The target is the acyl carrier protein from Katanobacteria.

Target sequence: MSKYENQIKKIISLRAGVDVHEVTPATYFQDDLNIGEIELLEIISDIEEELKVEIKATGDEIQTVEDIINIVTDQLD

Starting minibinder sequence: QRRRRRERRRKRRRLRRKLREYLAFRERLIRGLKEAKEAGDEAALKRVARFFKLVERFIEEIIEELRAEQ

This is the structural model for those sequences.
Amino acid sequence: MSKYENQIKKIISLRAGVDVHEVTPATYFQDDLNIGEIELLEIISDIEEELKVEIKATGDEIQTVEDIINIVTDQLD
Amino acid sequence: QRRRRRERRRKRRRLRRKLREYLAFRERLIRGLKEAKEAGDEAALKRVARFFKLVERFIEEIIEELRAEQ
């Protein structure tokens, strides 16, 4: 299990206003959490500041929680 | 073959739409930077500058992807 997964889920749950247990790798930002594109950028910015990483993506690649976890993990490992 | 070409065309249209949205958001961030600087609001300036850098990176990645899809 990635040590970043729990940190990322916590950031997402706080922004979405849901319990962390409702956030799973299969969770969709838009359809499941009602998180639009601008709010997703805010989440990504929070993750970058928390984890000290610069995320390179097109936005089109990030639809689920697992997508952002994989991108972060690949860029920090 | 033709299904894959149709998928690539649809992907390029999505990327162009995202590019337009991110460019519009970047313009709002530029105004936000100016407003924060004029107000002397250092916390807002730092926050907006952080978003601006992120949006710039995503715009650059979209442009690179569109060039690769030509």
């Amino acid at each position: 299990m990635s040590k970043y997964e729990n940190q990322i889920k916590k950031i997402i749950s706080l922004r979405a206003g849901v319990d962390v247990h409702e956030v799973t790798p299969a969770t969709y930002f838009q359809d499941d959490l009602n998180i639009g594109e601008i709010e997703l950028l805010e989440i990504i910015s929070d993750i970058e500041e928390e984890l000290k990483v610069e995320i390179k993506a097109t936005g089109d690649e990030i639809q689920t929680v697992e997508d952002i976890i994989n991108i972060v993990t690949d860029q920090l490992d | 073959q033709r299904r894959r070409r149709r998928e690539r065309r649809r992907k390029r249209r999505r990327l162009r739409r995202k590019l337009r949205e991110y460019l519009a958001f970047r313009e709002r961030l530029i105004r936000g930077l100016k407003e924060a600087k004029e107000a002397g609001d250092e916390a807002a300036l730092k926050r907006v500058a952080r978003f601006f850098k992120l949006v710039e990176r995503f715009i650059e990645e979209i442009i690179e992807e569109l060039r690769a899809e030509q």

All structures and binding effects here are computed rather than measured, so they may be mistaken.

The first design makes the binder mutations Arg28→Ala, Phe58→Lys and Glu65→Lys, and is predicted to weaken binding greatly. In the starting complex, Phe58 on the binder's second helix lies against target Leu41, Ile44, Ile55, Ala57 and Gly59, while the other two residues only graze the surface. The variant cannot be placed reliably, but putting a charge on that largely nonpolar patch is a likely cause. The starting sequence remains the current lead.

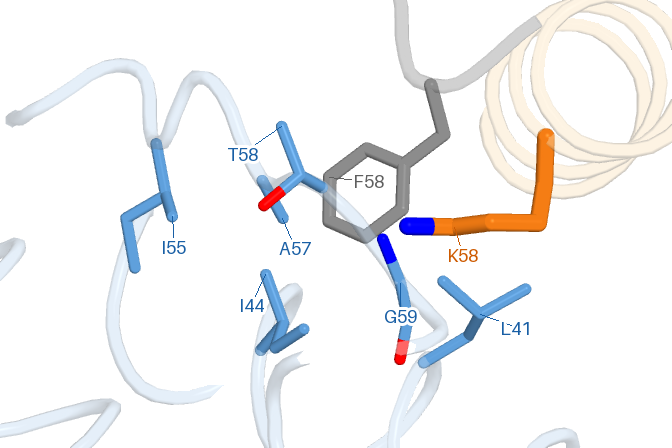
Phe58→Lys beside target Leu41, Ile44 and Ile55, with the old side chain gray, the new one orange and target residues blue. Here and below, any dashes link polar atoms that lie close in one sampled model; a bond that most other predictions lack is treated as absent in the text.

Leu15→Lys, Arg50→Leu, Arg57→Pro and Glu61→Asp together make binding much less likely, by the model. In the current lead, binder Arg50 and Arg57 form salt bridges with target Glu49 and Glu48, respectively, and binder Leu15 and Glu61 both touch target Thr58. No dependable complex emerges; losing both arginines may hurt, and proline probably disrupts the second helix.

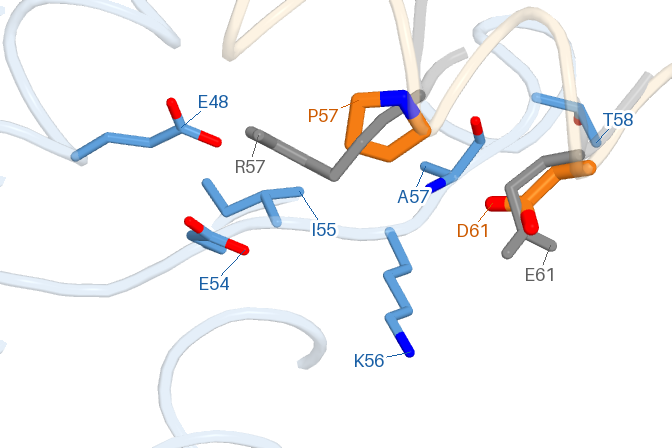
Arg57→Pro and Glu61→Asp, overlaid on the earlier pose near target Glu48, Glu54 and Thr58.

The combination Tyr22→Phe, Phe25→Tyr and Phe51→Tyr is predicted to strengthen binding greatly. On the binder's first helix, Phe22 gives up a hydrogen bond to target Glu37 but extends its contact to target Ile38 and Leu41. Binder Tyr25 keeps target Ile38, leaves Leu41 and hydrogen-bonds to Glu42. On the second helix, Tyr51 stays against target Glu42 and Ser45 while adding hydrogen bonds to target Arg15 and Asp46.

The rings appear better matched to their surroundings, with hydroxyls at polar partners and a bare ring on the hydrophobic patch, though no single mutation can be credited. This design becomes the current lead.

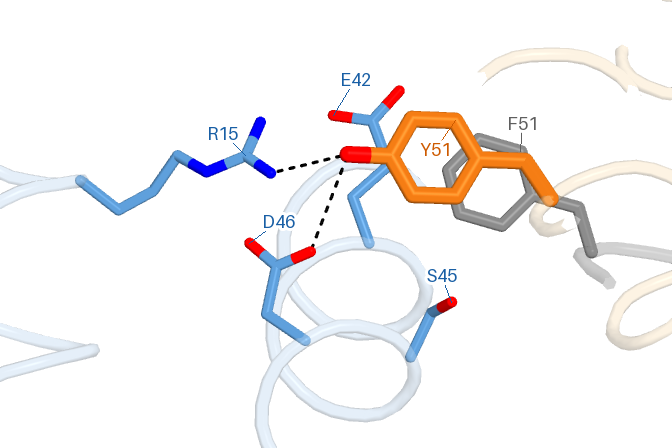
Phe51→Tyr with target Arg15, Glu42, Ser45 and Asp46.

With Arg14→Ser, Leu54→Asn, Arg57→Met and Ile62→Ala, predicted binding weakens. Binder Asn54 hydrogen-bonds to target Ser45 and Glu48 but loses leucine's contact with target Ile44. Binder Met57 cannot keep the salt bridges to target Glu48 and Glu54, and binder Arg50 loses its hydrogen bonds to target Ser45. Positions 14 and 62 have no stable contact either way. The new polar bonds apparently fail to repay the losses.

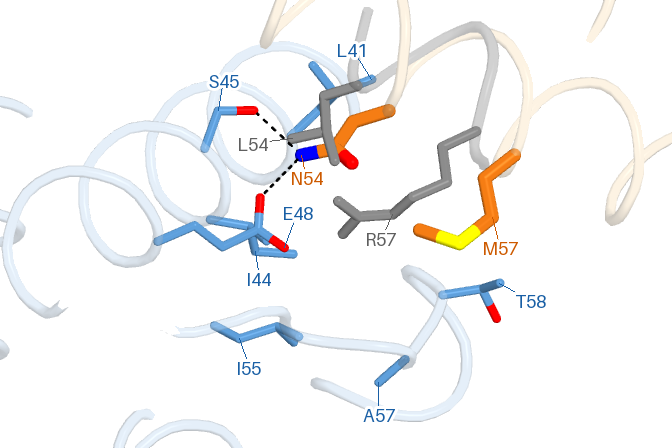
Leu54→Asn and Arg57→Met near target Leu41, Ile44, Ser45 and Glu48.

A design carrying Lys11→Phe, Arg14→Tyr, Phe22→Glu and Glu61→Trp is far less likely to bind, by the model. Its placement is uncertain, but position 22 is a plausible culprit: glutamate removes a ring from target Ile38 and Leu41 and would bring negative charge beside target Glu37. The aromatics added elsewhere do not compensate.

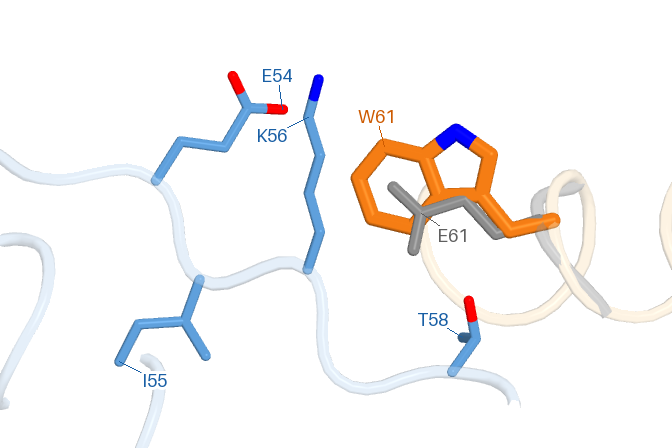
Glu61→Trp, overlaid on the earlier pose near target Glu54, Ile55, Lys56 and Thr58.

Lys11→Arg, Phe22→Ala and Leu54→Val are predicted to weaken binding sharply. Binder Phe22 and Leu54 both touch target Leu41 in the current lead, from different helices, whereas binder Lys11 has no lasting partner. Shortening both hydrophobic side chains probably leaves the core underfilled, although there is no trustworthy structure to confirm it.

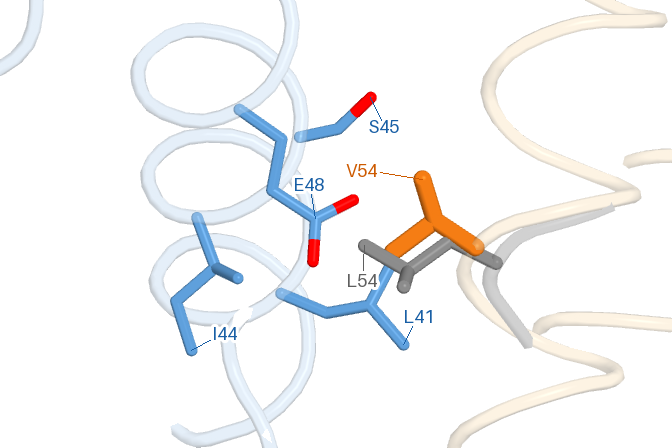
Leu54→Val, overlaid on the earlier pose beside target Leu41, Ile44 and Ser45.

Next come Leu54→Ser, Phe58→Leu and Ile62→Thr, giving a design the model finds much less likely to bind. The smaller residues at binder positions 54 and 58 still reach target Leu41, but both lose target Ile44, and binder Phe22 slips off target Leu41. Position 62 stays out of steady contact. Covering this patch seems to take bulk as well as hydrophobicity.

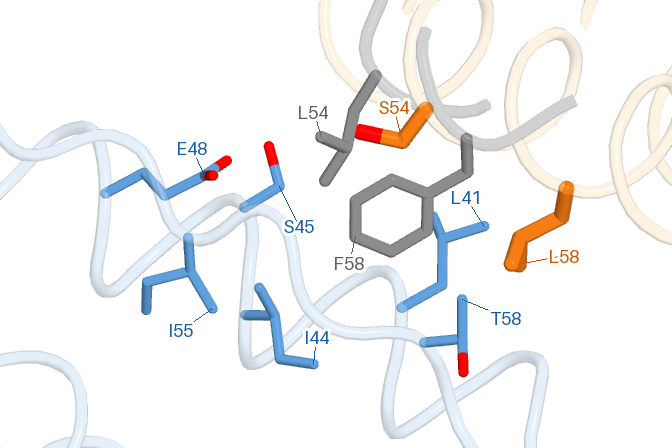
Leu54→Ser and Phe58→Leu with target Leu41, Ile44 and Ser45.

Tyr25→Ile alone is predicted to weaken binding. Isoleucine touches target Ile38 and Leu41 but cannot hydrogen-bond to target Glu42, and neighboring binder Phe22 loses target Glu37 and Ile38. This isolates a preference for tyrosine, which may both supply a polar bond and help seat the first helix.

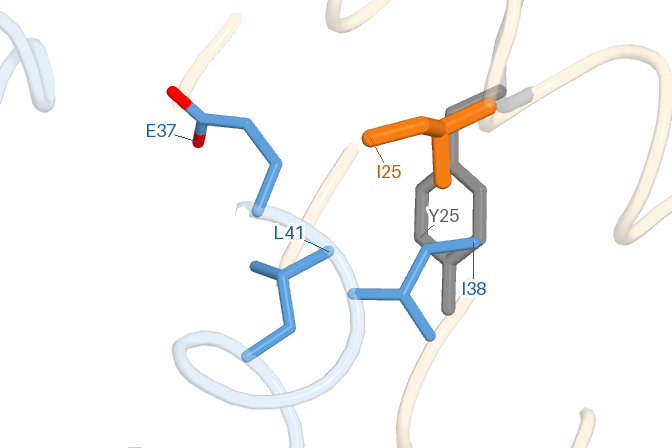
Tyr25→Ile near target Glu37, Ile38 and Leu41, with the old binder overlaid on the new pose.

Phe58→Trp alone makes binding more likely, by the model. The larger ring retains target Leu41 and Ile44 and also reaches the target loop at Thr58 and Gly59. Binder Lys18 gains a salt bridge to target Asp60, while binder Arg57 loses one to target Glu48 and binder Phe22 loses target Leu41. The wider coverage plausibly outweighs those losses, and Trp58 joins the current lead.

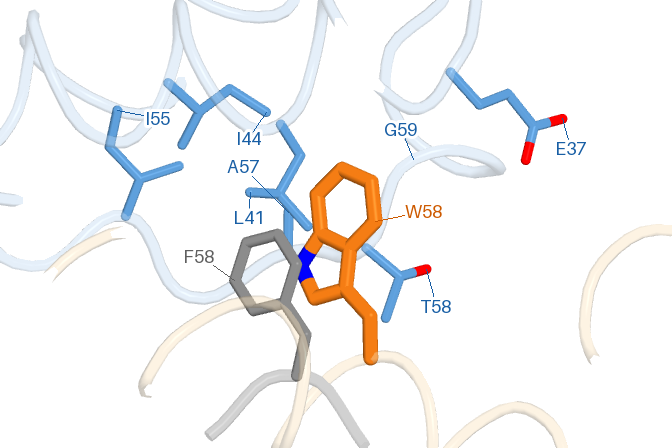
Phe58→Trp with target Leu41, Ile44, Thr58 and Gly59.

Introducing Lys18→Arg, Glu21→Arg and Glu65→Tyr weakens predicted binding greatly. Binder Lys18 bridges target Glu37 and Asp60 in the current lead, but the variant sits differently and none of its new residues holds a contact. Binder Arg50 also loses its hydrogen bond to target Ser45. Extra positive charge is evidently not sufficient, even against an acidic target.

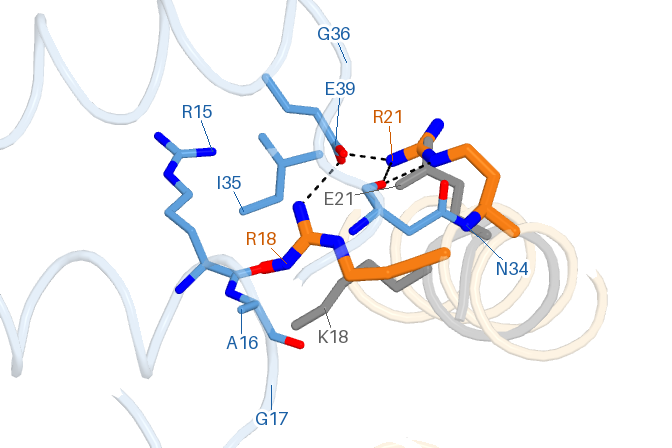
Lys18→Arg and Glu21→Arg near target Arg15, Asn34 and Glu39, with the old binder overlaid on the new pose.

Arg5→Glu leaves predicted binding about the same. Neither residue engages the target from this early part of the first helix. Binder Arg57 regains its salt bridge to target Glu48 without evident benefit, and the mutation is not kept.

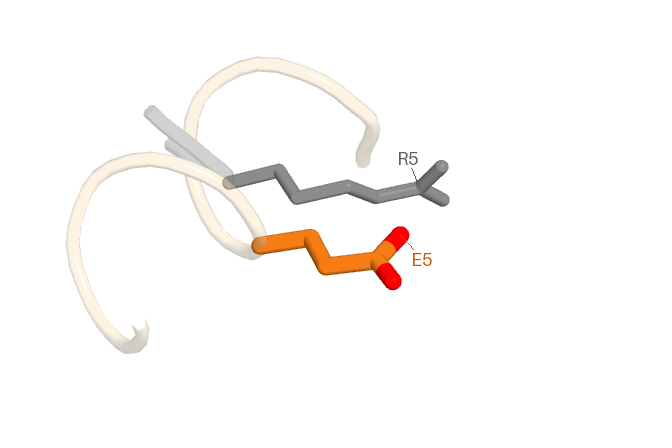
Arg5→Glu, with no target residue close enough to draw.

Lys18→Tyr, Tyr25→Leu, Tyr51→Asn and Val55→Leu make binding far less likely, by the model. The two replaced tyrosines provide ring contacts and hydrogen bonds to target Glu42, Arg15 and Asp46. Leucine has no hydroxyl and asparagine has much less reach, which may explain the result, though the new contacts cannot be established.

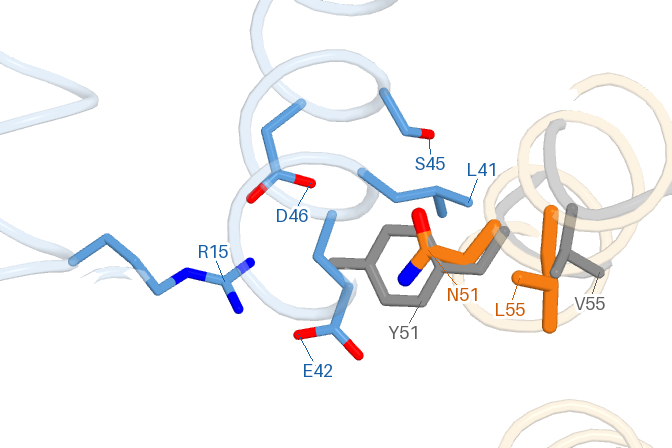
Tyr51→Asn and Val55→Leu, overlaid on the earlier pose near target Arg15, Leu41, Glu42 and Asp46.

The set Glu21→Asp, Arg28→Asp, Val55→Glu and Arg57→Lys is predicted to weaken binding severely. Binder Val55 rests on target Leu41, so glutamate would put a charge at the hydrophobic core. The added acids may also repel the target's acidic helix. Both explanations are inferences, since the model settles on no clear arrangement.

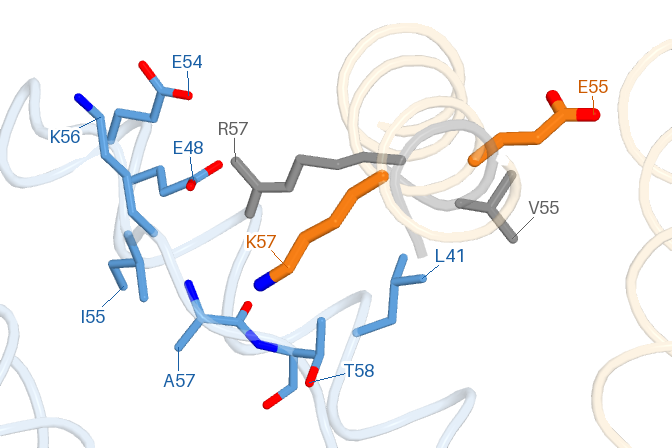
Arg57→Lys and Val55→Glu, overlaid on the earlier pose near target Leu41, Glu48 and Glu54.

With Arg20→Gln, the model finds binding about as likely as before. This first-helix position has no persistent target contact with either side chain, and the current lead stands.

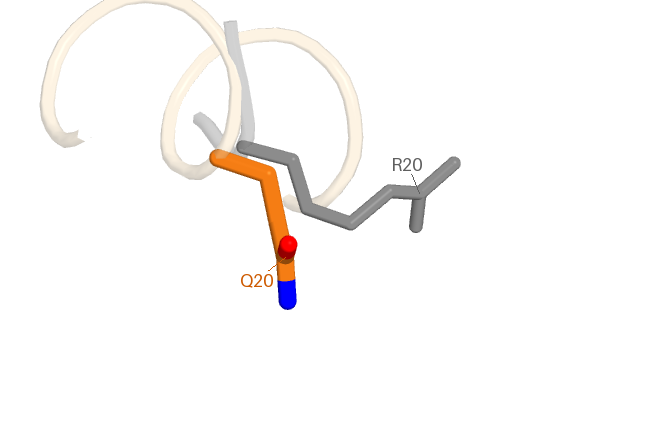
Arg20→Gln, with no target residue within drawing range.

Tyr25→Arg, Arg50→Tyr, Arg57→Leu and Trp58→Arg bring a large drop in predicted binding. They replace the rings covering target Ile38, Leu41 and Ile44 with charged groups, and remove salt bridges to target Asp46 and Glu54. No reliable complex results. Net charge is unchanged, which suggests that where the arginines and rings sit is what matters.

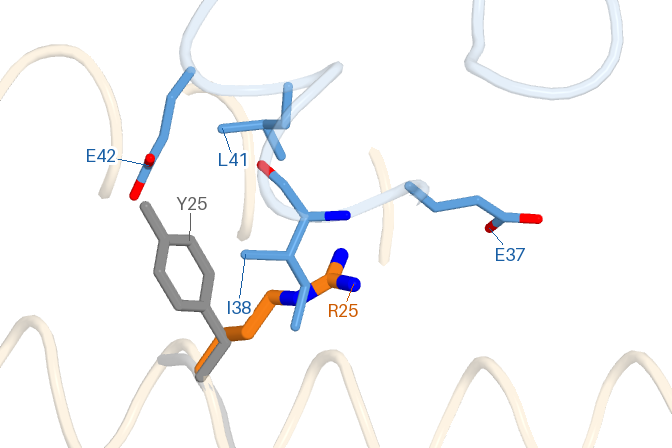
Tyr25→Arg, overlaid on the earlier pose beside target Glu37, Ile38, Leu41 and Glu42.

Lys37→Gly is predicted to make little difference to binding. Neither residue contacts the target steadily, and the loss of a salt bridge between binder Arg14 and target Asp60 appears tolerated. The glycine is not carried forward.

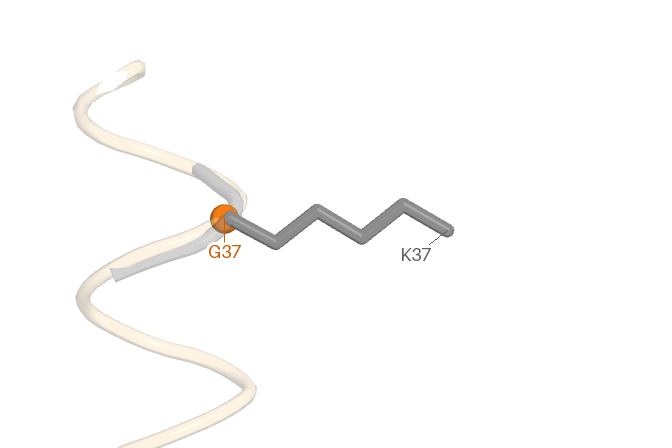
Lys37→Gly, with no target residue near enough to show.

Combining Tyr51→Glu, Trp58→Met and Glu61→Met makes binding much less likely, by the model. Glutamate at binder position 51 would face target Glu42 and Asp46, probably turning attraction into repulsion, and methionine lacks tryptophan's broad face for target Leu41 and Ile44. The variant's own geometry is too uncertain to check this.

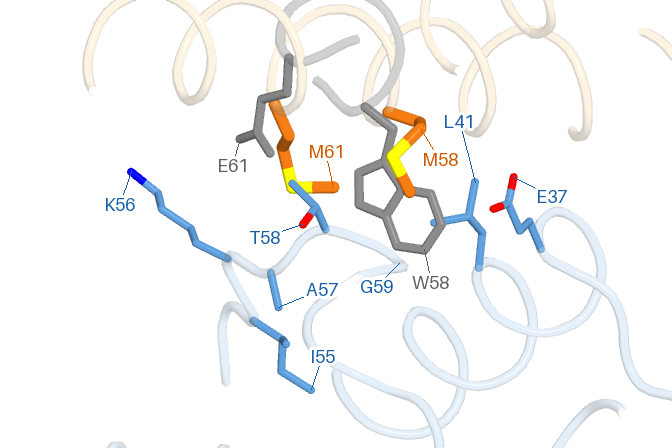
Trp58→Met and Glu61→Met near target Leu41, Ala57, Thr58 and Gly59.

Arg2→Val, Lys18→Ser, Val55→Ala and Glu61→Ala together are predicted to strengthen binding. Binder Ser18 replaces salt bridges to target Glu37 and Asp60 with a hydrogen bond to the former. Binder Ala55 and Ala61 only brush target Leu41 and Thr58, respectively, and position 2 remains uninvolved. Meanwhile, binder Phe22 regains target Leu41, and binder Trp58 adds a hydrogen bond to the backbone of target Ala57. Smaller neighbors may let the rings settle more closely, but the mutations' contributions cannot be separated. This design becomes the current lead.

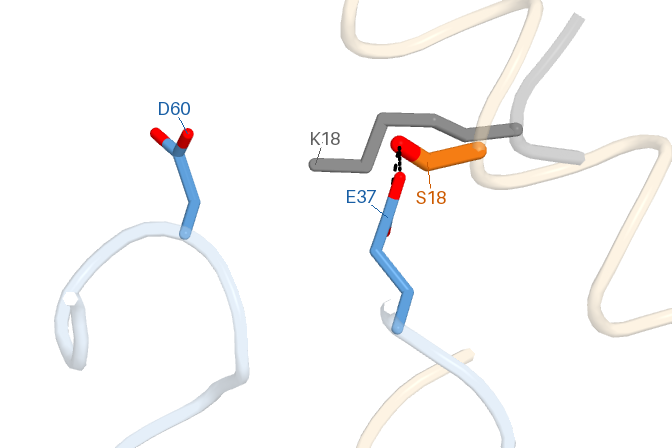
Lys18→Ser with target Glu37 and Asp60.

That last design is the best overall, with much stronger predicted binding than the start. It carries Arg2→Val, Lys18→Ser, Tyr22→Phe, Phe25→Tyr, Phe51→Tyr, Val55→Ala, Phe58→Trp and Glu61→Ala.

Final sequence: QVRRRRERRRKRRRLRRSLREFLAYRERLIRGLKEAKEAGDEAALKRVARYFKLAERWIEAIIEELRAEQ

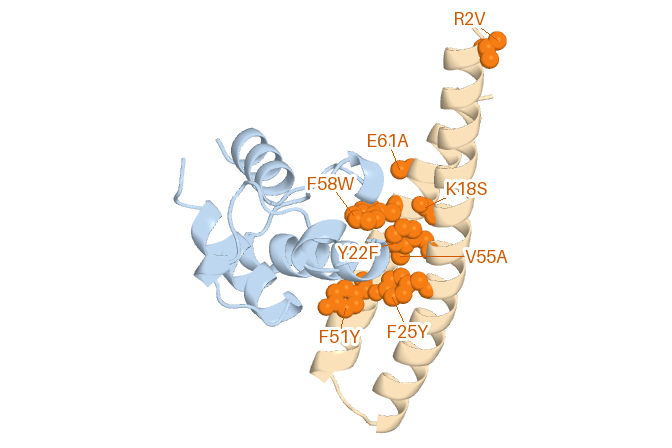
The final complex, with the target pale blue, the binder pale orange and side chains that differ from the start as orange spheres.

The predictions favor a binder that covers target Ile38, Leu41 and Ile44 with substantial hydrophobic side chains: Phe22, Leu54 and Trp58, the last also reaching the target loop from Ala57 to Gly59. Around that core, they favor binder Tyr25 hydrogen-bonding to target Glu42, and binder Tyr51 to target Arg15 and Asp46. Binder Arg50 and Arg57 complement target Asp46, Glu48 and Glu54, while small residues suit binder positions 18, 55 and 61, at least in combination. Only the preferences for Tyr25 and Trp58 rest on single mutations.

The model disfavors designs that put charges into the core, shrink binder positions 22, 54 or 58, face the target's acids with more acids, or strip away the interface tyrosines and arginines. Single changes away from the interface, at binder positions 5, 20 and 37, leave predicted binding essentially unchanged.